# Side-chain swaps in a minibinder against a DUF3077 protein

The target was a DUF3077 domain-containing protein from an unclassified Pseudomonas.

Target sequence: MPKSNLALAGLPIGLPDNVYATWVAVLADIQSTGDARHAAERYQFLCGFAQALVDAHMVNETGYADMRTKLLATWADTVNRVAQDAEDSIVPIDHTSRS

Starting binder sequence: DFYLFEELTELLLEFFKLIRKAKKLKKEGKKDEAEKVKDDIIEVMKEEKELSKKVGMDGLFELMMNAFLKVFD

The predicted pose of the binder on its target:
């Protein structure tokens, strides 16, 4: 039976609620972490998660591609934020930590 | 493998750091210095592209190219 809340995460309709919950929770973990190694670990976990879903025919190739695109964008955005935070912690001659 | 993915992550961190440096140098009017940073960014993108092929990480190079072009047109 399809559930409308699954469409909000970009997942196909009809997946079990715990599949949706895992995807959303781990994606949020990537979005919020300050640790690039943790983000990489969570990214690899979701890569395997999405692969298992497509291999089990729970998502089609289009759904799989959408999941991978969202995952990549989420991970890259976090890496960008972590890089910015690391740069801001350096004490430059022409910059202060406030900027 | 996880080791390769850590290397990808380190290179992407360096990529974003260099992008910000180039953006700052252009804003300050230091065009020659920005061009040297551009060359460094291109080298990091080449390394990331080769590693991303090994782990099957499609789309990463396109993402990096889009960010690069926003700075250098």
């Amino acid at each position: 039976m399809p559930k409308s809340n699954l469409a909000l995460a970009g997942l196909p309709i009809g997946l079990p609620d715990n599949v949706y919950a895992t995807w959303v929770a781990v994606l949020a973990d990537i979005q919020s972490t300050g640790d690039a190694r943790h983000a990489a670990e969570r990214y690899q976990f979701l890569c395997g998660f999405a692969q298992a879903l497509v291999d089990a025919h729970m998502v089609n190739e289009t759904g799989y591609a959408d999941m991978r695109t969202k995952l990549l964008a989420t991970w890259a955005d976090t890496v960008n934020r972590v890089a910015q935070d690391a740069e801001d912690s350096i004490v430059p001659i022409d910059h202060t930590s406030r900027s | 493998d996880f080791y390769l993915f850590e290397e990808l992550t380190e290179l992407l961190l360096e990529f974003f750091k260099l992008i910000r440096k180039a953006k700052k140098l252009k804003k300050e009017g230091k065009k020659d210095e920005a061009e040297k940073v551009k060359d460094d960014i291109i080298e990091v993108m080449k390394e990331e592209k080769e590693l991303s092929k090994k782990v099957g990480m499609d789309g990463l190079f396109e993402l990096m190219m889009n960010a690069f072009l926003k700075v250098f047109d």

All structures and effects on binding described here were predicted by computation, and none was measured.

## Step 1: Leucine 8 to isoleucine

Swapping the binder's leucine 8 to isoleucine improved the modelled interface. Leu8, in the first helix, had made no consistent contact with the target, and Ile8 only grazed the target's Trp75. So light a touch hardly explained the gain. The variant became the parent, the design on which further swaps were made.

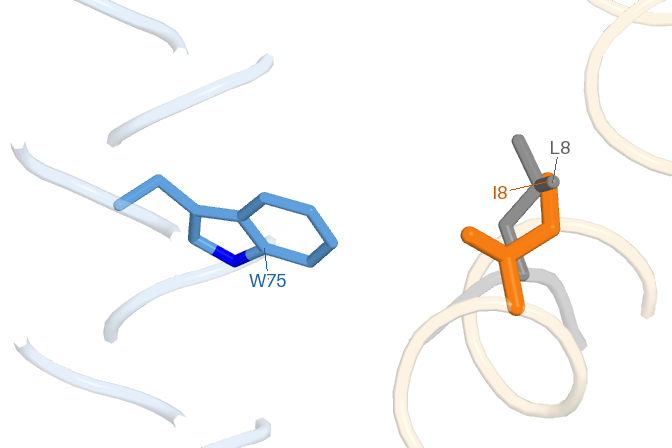
Binder leucine 8 to isoleucine beside target Trp75, with the old side chain in gray, the new one in orange and target residues in blue. Here and below, any dashes link polar atoms that lie close in one sampled model; the text follows the consensus of the predictions, so the two can differ.

## Step 2: Lysine 17 to arginine

Changing lysine 17 to arginine left predicted affinity about the same. Both positively charged side chains lay against the target's Glu87, consistent with their similar chemistry. The binder's Arg20 gained a salt bridge to that glutamate without any net benefit, and the parent was kept.

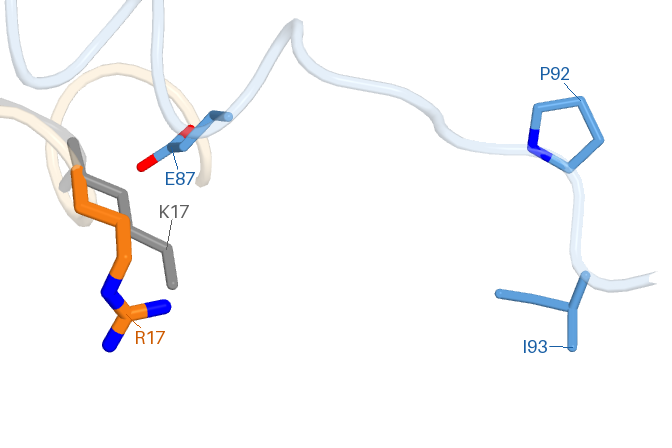
Binder lysine 17 to arginine, with target Glu87, Pro92 and Ile93.

## Step 3: Phenylalanine 5 to aspartate

The swap of phenylalanine 5 to aspartate was expected to hurt binding severely. In the parent, this first-helix ring rested on the target's Gln44, whereas the variant could not be placed reliably on the target. A short, charged side chain was probably a poor substitute for the ring's nonpolar surface. Phe5 stayed.

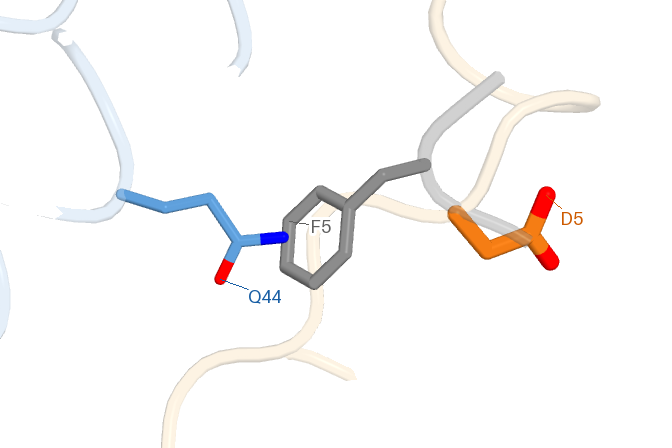
Binder phenylalanine 5 to aspartate, with target Gln44.

## Step 4: Leucine 63 to tryptophan

With leucine 63 changed to tryptophan, the modelled interface deteriorated sharply. Leu63, in the third helix, had fitted against the target's Leu72 and Ala76, but the variant had no dependable binding arrangement. The bulky indole may have been too large for this close approach to the target helix. The swap was discarded.

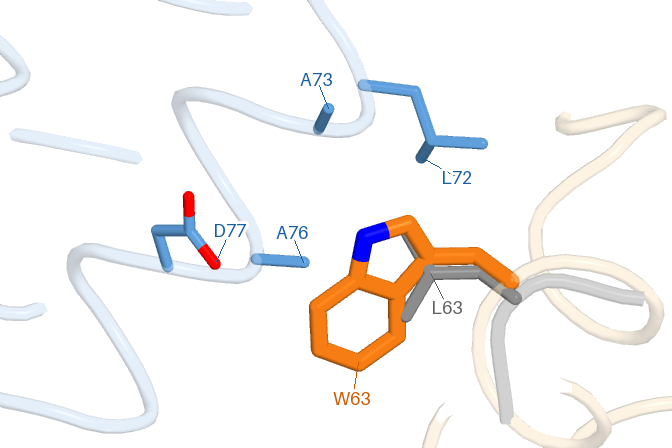
Binder leucine 63 to tryptophan, with target Leu72, Ala73, Ala76 and Asp77.

## Step 5: Phenylalanine 5 to asparagine

Changing phenylalanine 5 to asparagine was expected to reduce affinity greatly. In place of the ring's contact with the target's Gln44, the prediction offered no trustworthy complex. Since asparagine is neutral, the trouble with aspartate probably went beyond charge: both are short and polar. The parent was retained.

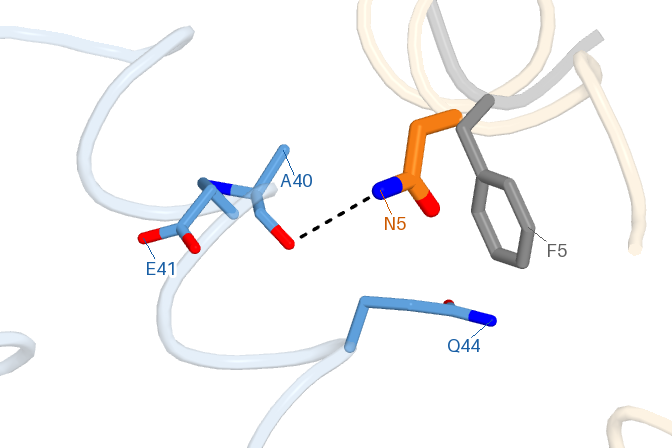
Binder phenylalanine 5 to asparagine, with target Ala40, Glu41 and Gln44.

## Step 6: Phenylalanine 2 to valine, phenylalanine 5 to tyrosine and aspartate 58 to asparagine

Together, phenylalanine 2 to valine, phenylalanine 5 to tyrosine and aspartate 58 to asparagine worsened the modelled interface. Position 2 had no stable target contact before or after, and Tyr5 met the target's Gln44 as Phe5 had. In the binder's loop, Asn58 brushed the target's Leu72, which Asp58 had not consistently reached. These contacts neither explained the loss nor singled out a swap, and none of the three was adopted.

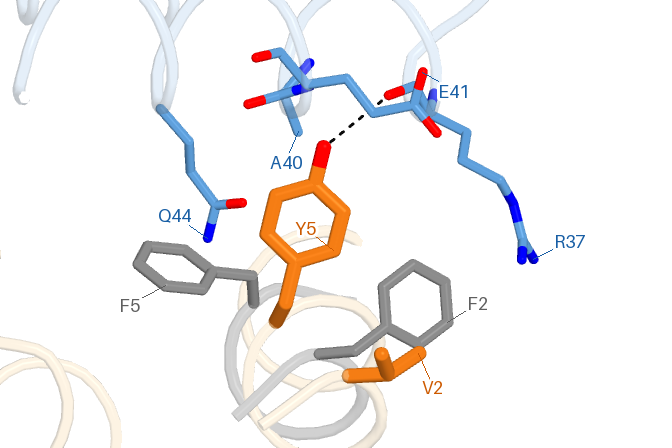
Binder phenylalanine 5 to tyrosine and phenylalanine 2 to valine, with target Arg37, Ala40, Glu41 and Gln44.

## Step 7: Glutamate 10 to leucine

Swapping glutamate 10 to leucine made little difference to predicted binding. Neither side chain engaged the target consistently from this first-helix position, so the added hydrophobic surface apparently had nothing to cover. The salt bridge from binder Arg20 to target Glu87 appeared again, but the parent stood.

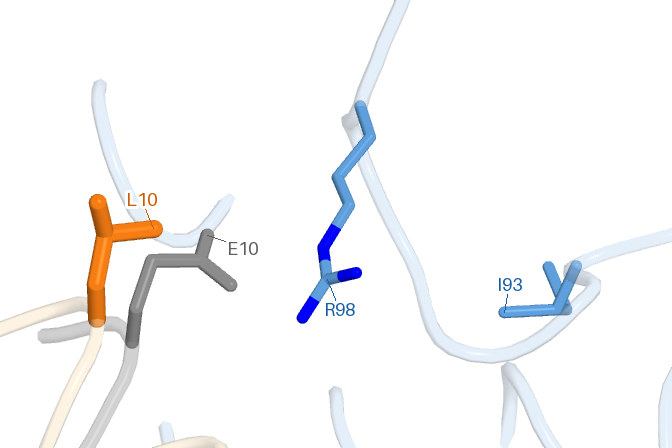
Binder glutamate 10 to leucine, with target Ile93 and Arg98.

## Step 8: Phenylalanine 5 to valine, threonine 9 to isoleucine and leucine 13 to glutamate

The combination of phenylalanine 5 to valine, threonine 9 to isoleucine and leucine 13 to glutamate was expected to hurt badly. Along the first helix, Phe5 had touched the target's Gln44, Thr9 its Ala36 and Trp75, and Leu13 its Val79, Val82 and Ala83. The variant's position on the target was uncertain. Placing a charge on the nonpolar patch under residue 13 was one plausible cause and shortening residue 5 another, but their effects could not be separated. All three swaps were dropped.

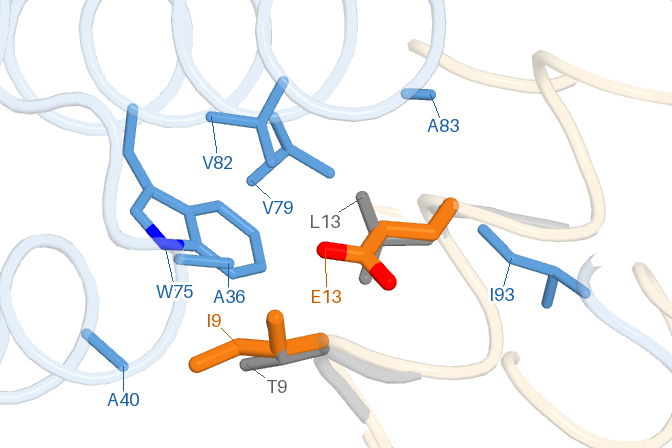
Binder threonine 9 to isoleucine and leucine 13 to glutamate, with the variant overlaid on the parent's pose, beside target Ala36, Ala40, Trp75, Val79, Val82, Ala83 and Ile93.

## Step 9: Phenylalanine 5 to methionine

Changing phenylalanine 5 to methionine was expected to enhance affinity greatly. Where the parent's ring had reached only the target's Gln44, Met5 nestled among Ala40, Tyr43, Gln44 and Trp75. The binder's Phe2 also gained contacts with the target's Ala40, Glu41 and Gln44. Long, nonpolar and flexible, methionine probably followed this recess better than a rigid ring, letting the start of the helix settle against the target. This variant became the parent.

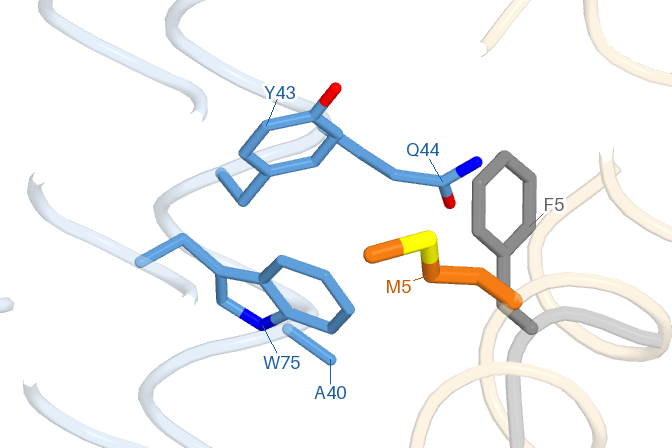
Binder phenylalanine 5 to methionine, with target Ala40, Tyr43, Gln44 and Trp75.

## Step 10: Phenylalanine 2 to threonine

The swap of phenylalanine 2 to threonine was essentially neutral for predicted affinity. Phe2 had lain across the target's Arg37, Ala40, Glu41 and Gln44, while Thr2 held none of these contacts. The ring's packing at the tip of the helix therefore seemed dispensable, although the parent, with Phe2, was kept.

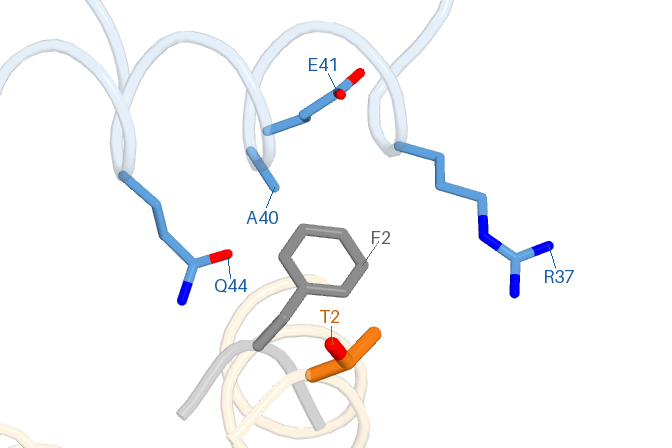
Binder phenylalanine 2 to threonine, with target Arg37, Ala40, Glu41 and Gln44.

## Step 11: Leucine 13 to methionine, lysine 17 to asparagine and leucine 60 to valine

When leucine 13 to methionine, lysine 17 to asparagine and leucine 60 to valine were combined, the modelled interface deteriorated severely. Leu13 had covered the target's Val79, Val82 and Ala83, Lys17 had skimmed its Ala83 and Glu87, and Leu60, in the third helix, had pressed against its Leu72 and Trp75. No reliable complex emerged for the variant. Disturbing hydrophobic packing on both helices may have been responsible, though no single swap could be blamed. The parent was unchanged.

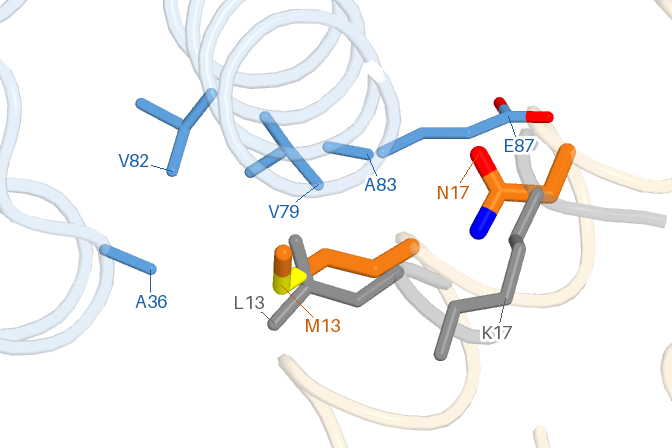
Binder leucine 13 to methionine and lysine 17 to asparagine, with target Ala36, Val79, Val82, Ala83 and Glu87.

## Step 12: Arginine 20 to leucine

Predicted binding held roughly steady on changing arginine 20 to leucine. Both residues leaned from the first helix onto the target's Gln84 and Glu87, and the binder's Lys17 moved into fuller contact with the target's Ala83. A positive charge thus appeared unnecessary here, even beside a glutamate. With nothing gained, Arg20 remained.

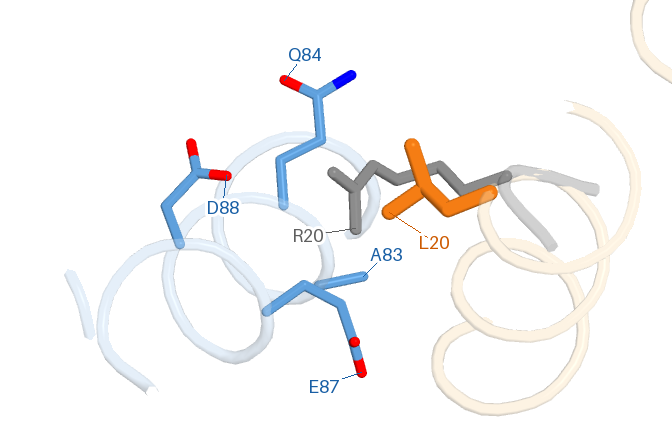
Binder arginine 20 to leucine, with target Ala83, Gln84, Glu87 and Asp88.

## Step 13: Methionine 5 to glycine

Swapping methionine 5 to glycine was expected to weaken binding drastically. It removed the side chain that had occupied the space among the target's Ala40, Tyr43, Gln44 and Trp75, and no convincing bound arrangement was found. Glycine presumably left the recess empty and may also have loosened the helix. Met5 was retained.

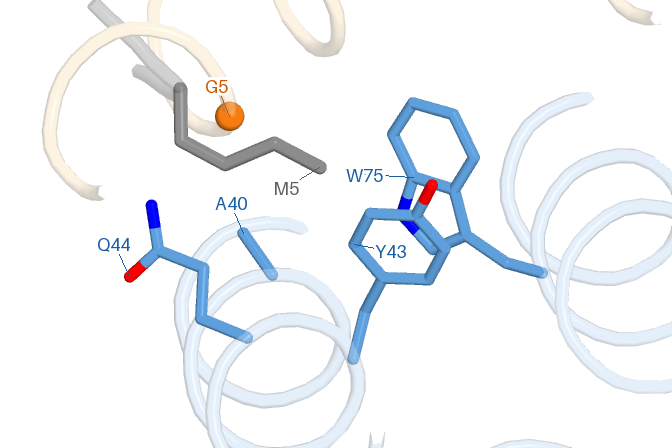
Binder methionine 5 to glycine, with target Ala40, Tyr43, Gln44 and Trp75.

## Step 14: Glycine 56 to tyrosine

The modelled interface deteriorated when glycine 56 was changed to tyrosine. This loop residue had only just reached the target's Arg68, whereas Tyr56 formed a backbone hydrogen bond with it. The new bond did not account for the loss; the loop may have needed glycine's small size or conformational freedom. The swap was set aside.

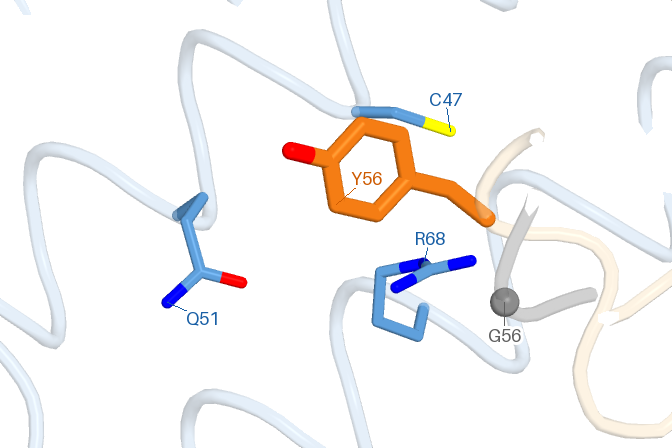
Binder glycine 56 to tyrosine, with the old binder overlaid on the new pose, beside target Cys47, Gln51 and Arg68.

## Step 15: Phenylalanine 16 to tyrosine, lysine 24 to arginine and leucine 63 to isoleucine

Made together, phenylalanine 16 to tyrosine, lysine 24 to arginine and leucine 63 to isoleucine were expected to help. Tyr16, in the first helix, kept the ring's contacts with the target's Val79 and Asn80 but lost that with Ala76. Ile63 met both Leu72 and Ala76 of the target, where this parent's Leu63 had met only Ala76. Position 24 had no lasting target contact in either form, and the binder's Phe2 drew away from the target's Ala40 and Gln44. A closer fit at 63, or a hydroxyl near the polar Asn80, might have contributed, but no swap was tested alone. All three passed into the new parent.

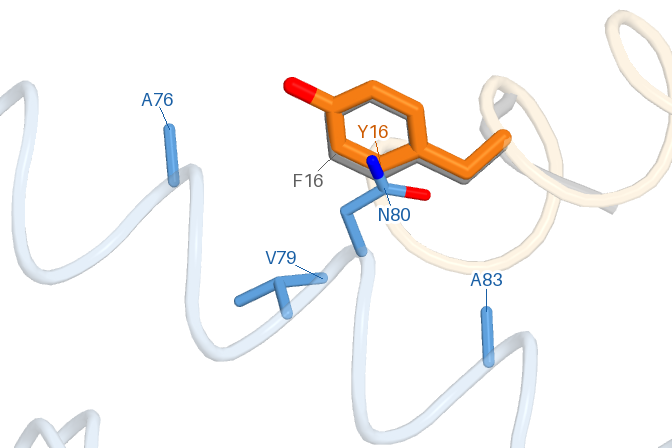
Binder phenylalanine 16 to tyrosine, with target Ala76, Val79, Asn80 and Ala83.

## Step 16: Methionine 5 to tyrosine

Changing methionine 5 to tyrosine was expected to reduce affinity. Tyr5 preserved the contacts with the target's Tyr43 and Gln44 but gave up Ala40 and Trp75. As with phenylalanine, a rigid ring seemed to offer useful bulk while fitting the recess less fully than methionine. The parent was kept.

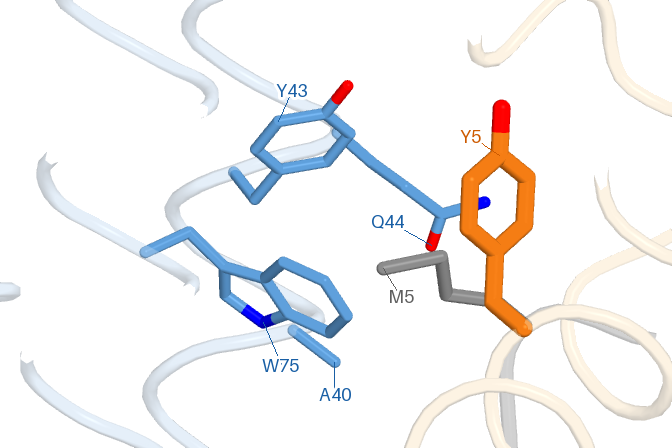
Binder methionine 5 to tyrosine, with target Ala40, Tyr43, Gln44 and Trp75.

## Step 17: Tyrosine 16 to histidine, aspartate 58 to glutamate and isoleucine 63 to methionine

Combining tyrosine 16 to histidine, aspartate 58 to glutamate and isoleucine 63 to methionine made the modelled interface far worse. Tyr16 had rested on the target's Val79 and Asn80, Asp58 had lightly touched its Leu72, and Ile63 had sat against its Leu72 and Ala76. The variant could not be positioned with confidence. A smaller, more polar ring at 16 or a longer chain at 63 could have upset the packing, but the cause remained unresolved. None of the swaps was kept.

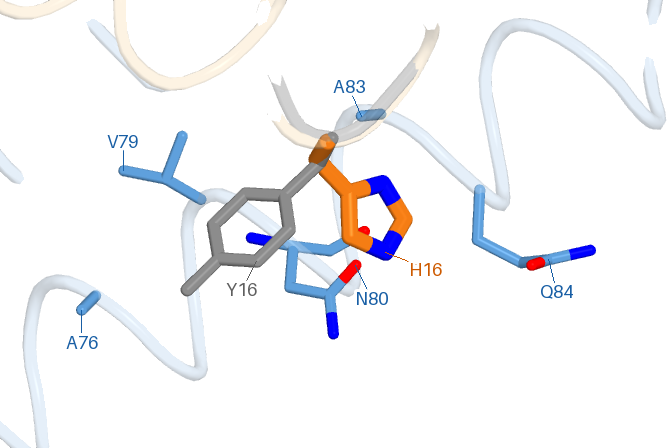
Binder tyrosine 16 to histidine, with the variant overlaid on the parent's pose, beside target Ala76, Val79, Asn80, Ala83 and Gln84.

## The resulting design

The best design was the parent from step 15, carrying Met5, Ile8, Tyr16, Arg24 and Ile63. Its interface was predicted with confidence and was expected to bind far better than that of the starting design.

Final binder sequence: DFYLMEEITELLLEFYKLIRKAKRLKKEGKKDEAEKVKDDIIEVMKEEKELSKKVGMDGLFEIMMNAFLKVFD

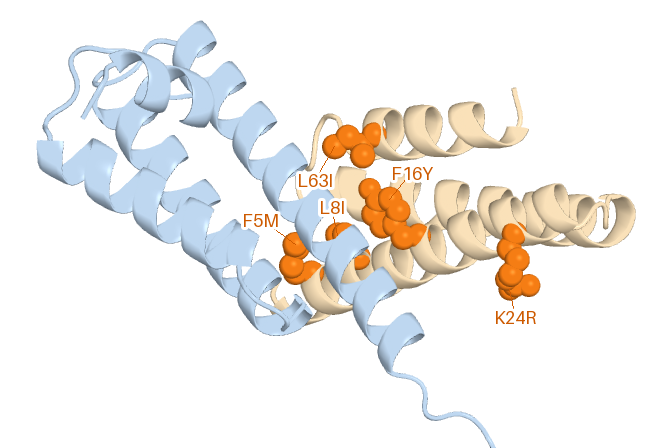
The whole final complex, with the target in pale blue, the binder in pale orange and side chains that differ from the start as orange spheres.

## What the predictions favored

The predictions favored a largely nonpolar binder face laid over the target's helices around Trp75. The clearest preference was at binder position 5, where flexible methionine filled the recess formed by the target's Ala40, Tyr43, Gln44 and Trp75. Aromatic rings fared less well, and glycine, aspartate and asparagine very poorly.

Binder Thr9, Leu12, Leu13 and Tyr16 continued this face across the target's Ala36, Trp75, Ala76, Val79, Asn80, Val82 and Ala83. Binder Met57, Leu60 and Ile63 flanked it, covering the target's Tyr43, Leu72, Trp75 and Ala76. The models favored leucine or isoleucine at 63 over bulky tryptophan, and isoleucine over leucine at 8. Leucines at 13 and 60 and a large aromatic ring at 16 appeared worth keeping, although they were altered only in combined swaps.

At the edges, binder Glu6 and Arg20 formed salt bridges with the target's Arg37 and Glu87. The former was never varied, and the latter could be replaced with little predicted effect, as could residues 2, 10 and 17 in the single swaps tried. The predictions thus favored a close nonpolar fit at the centre over extra peripheral contacts, and argued against small or short polar residues at 5, excess bulk at 63 and tyrosine in place of the loop's Gly56.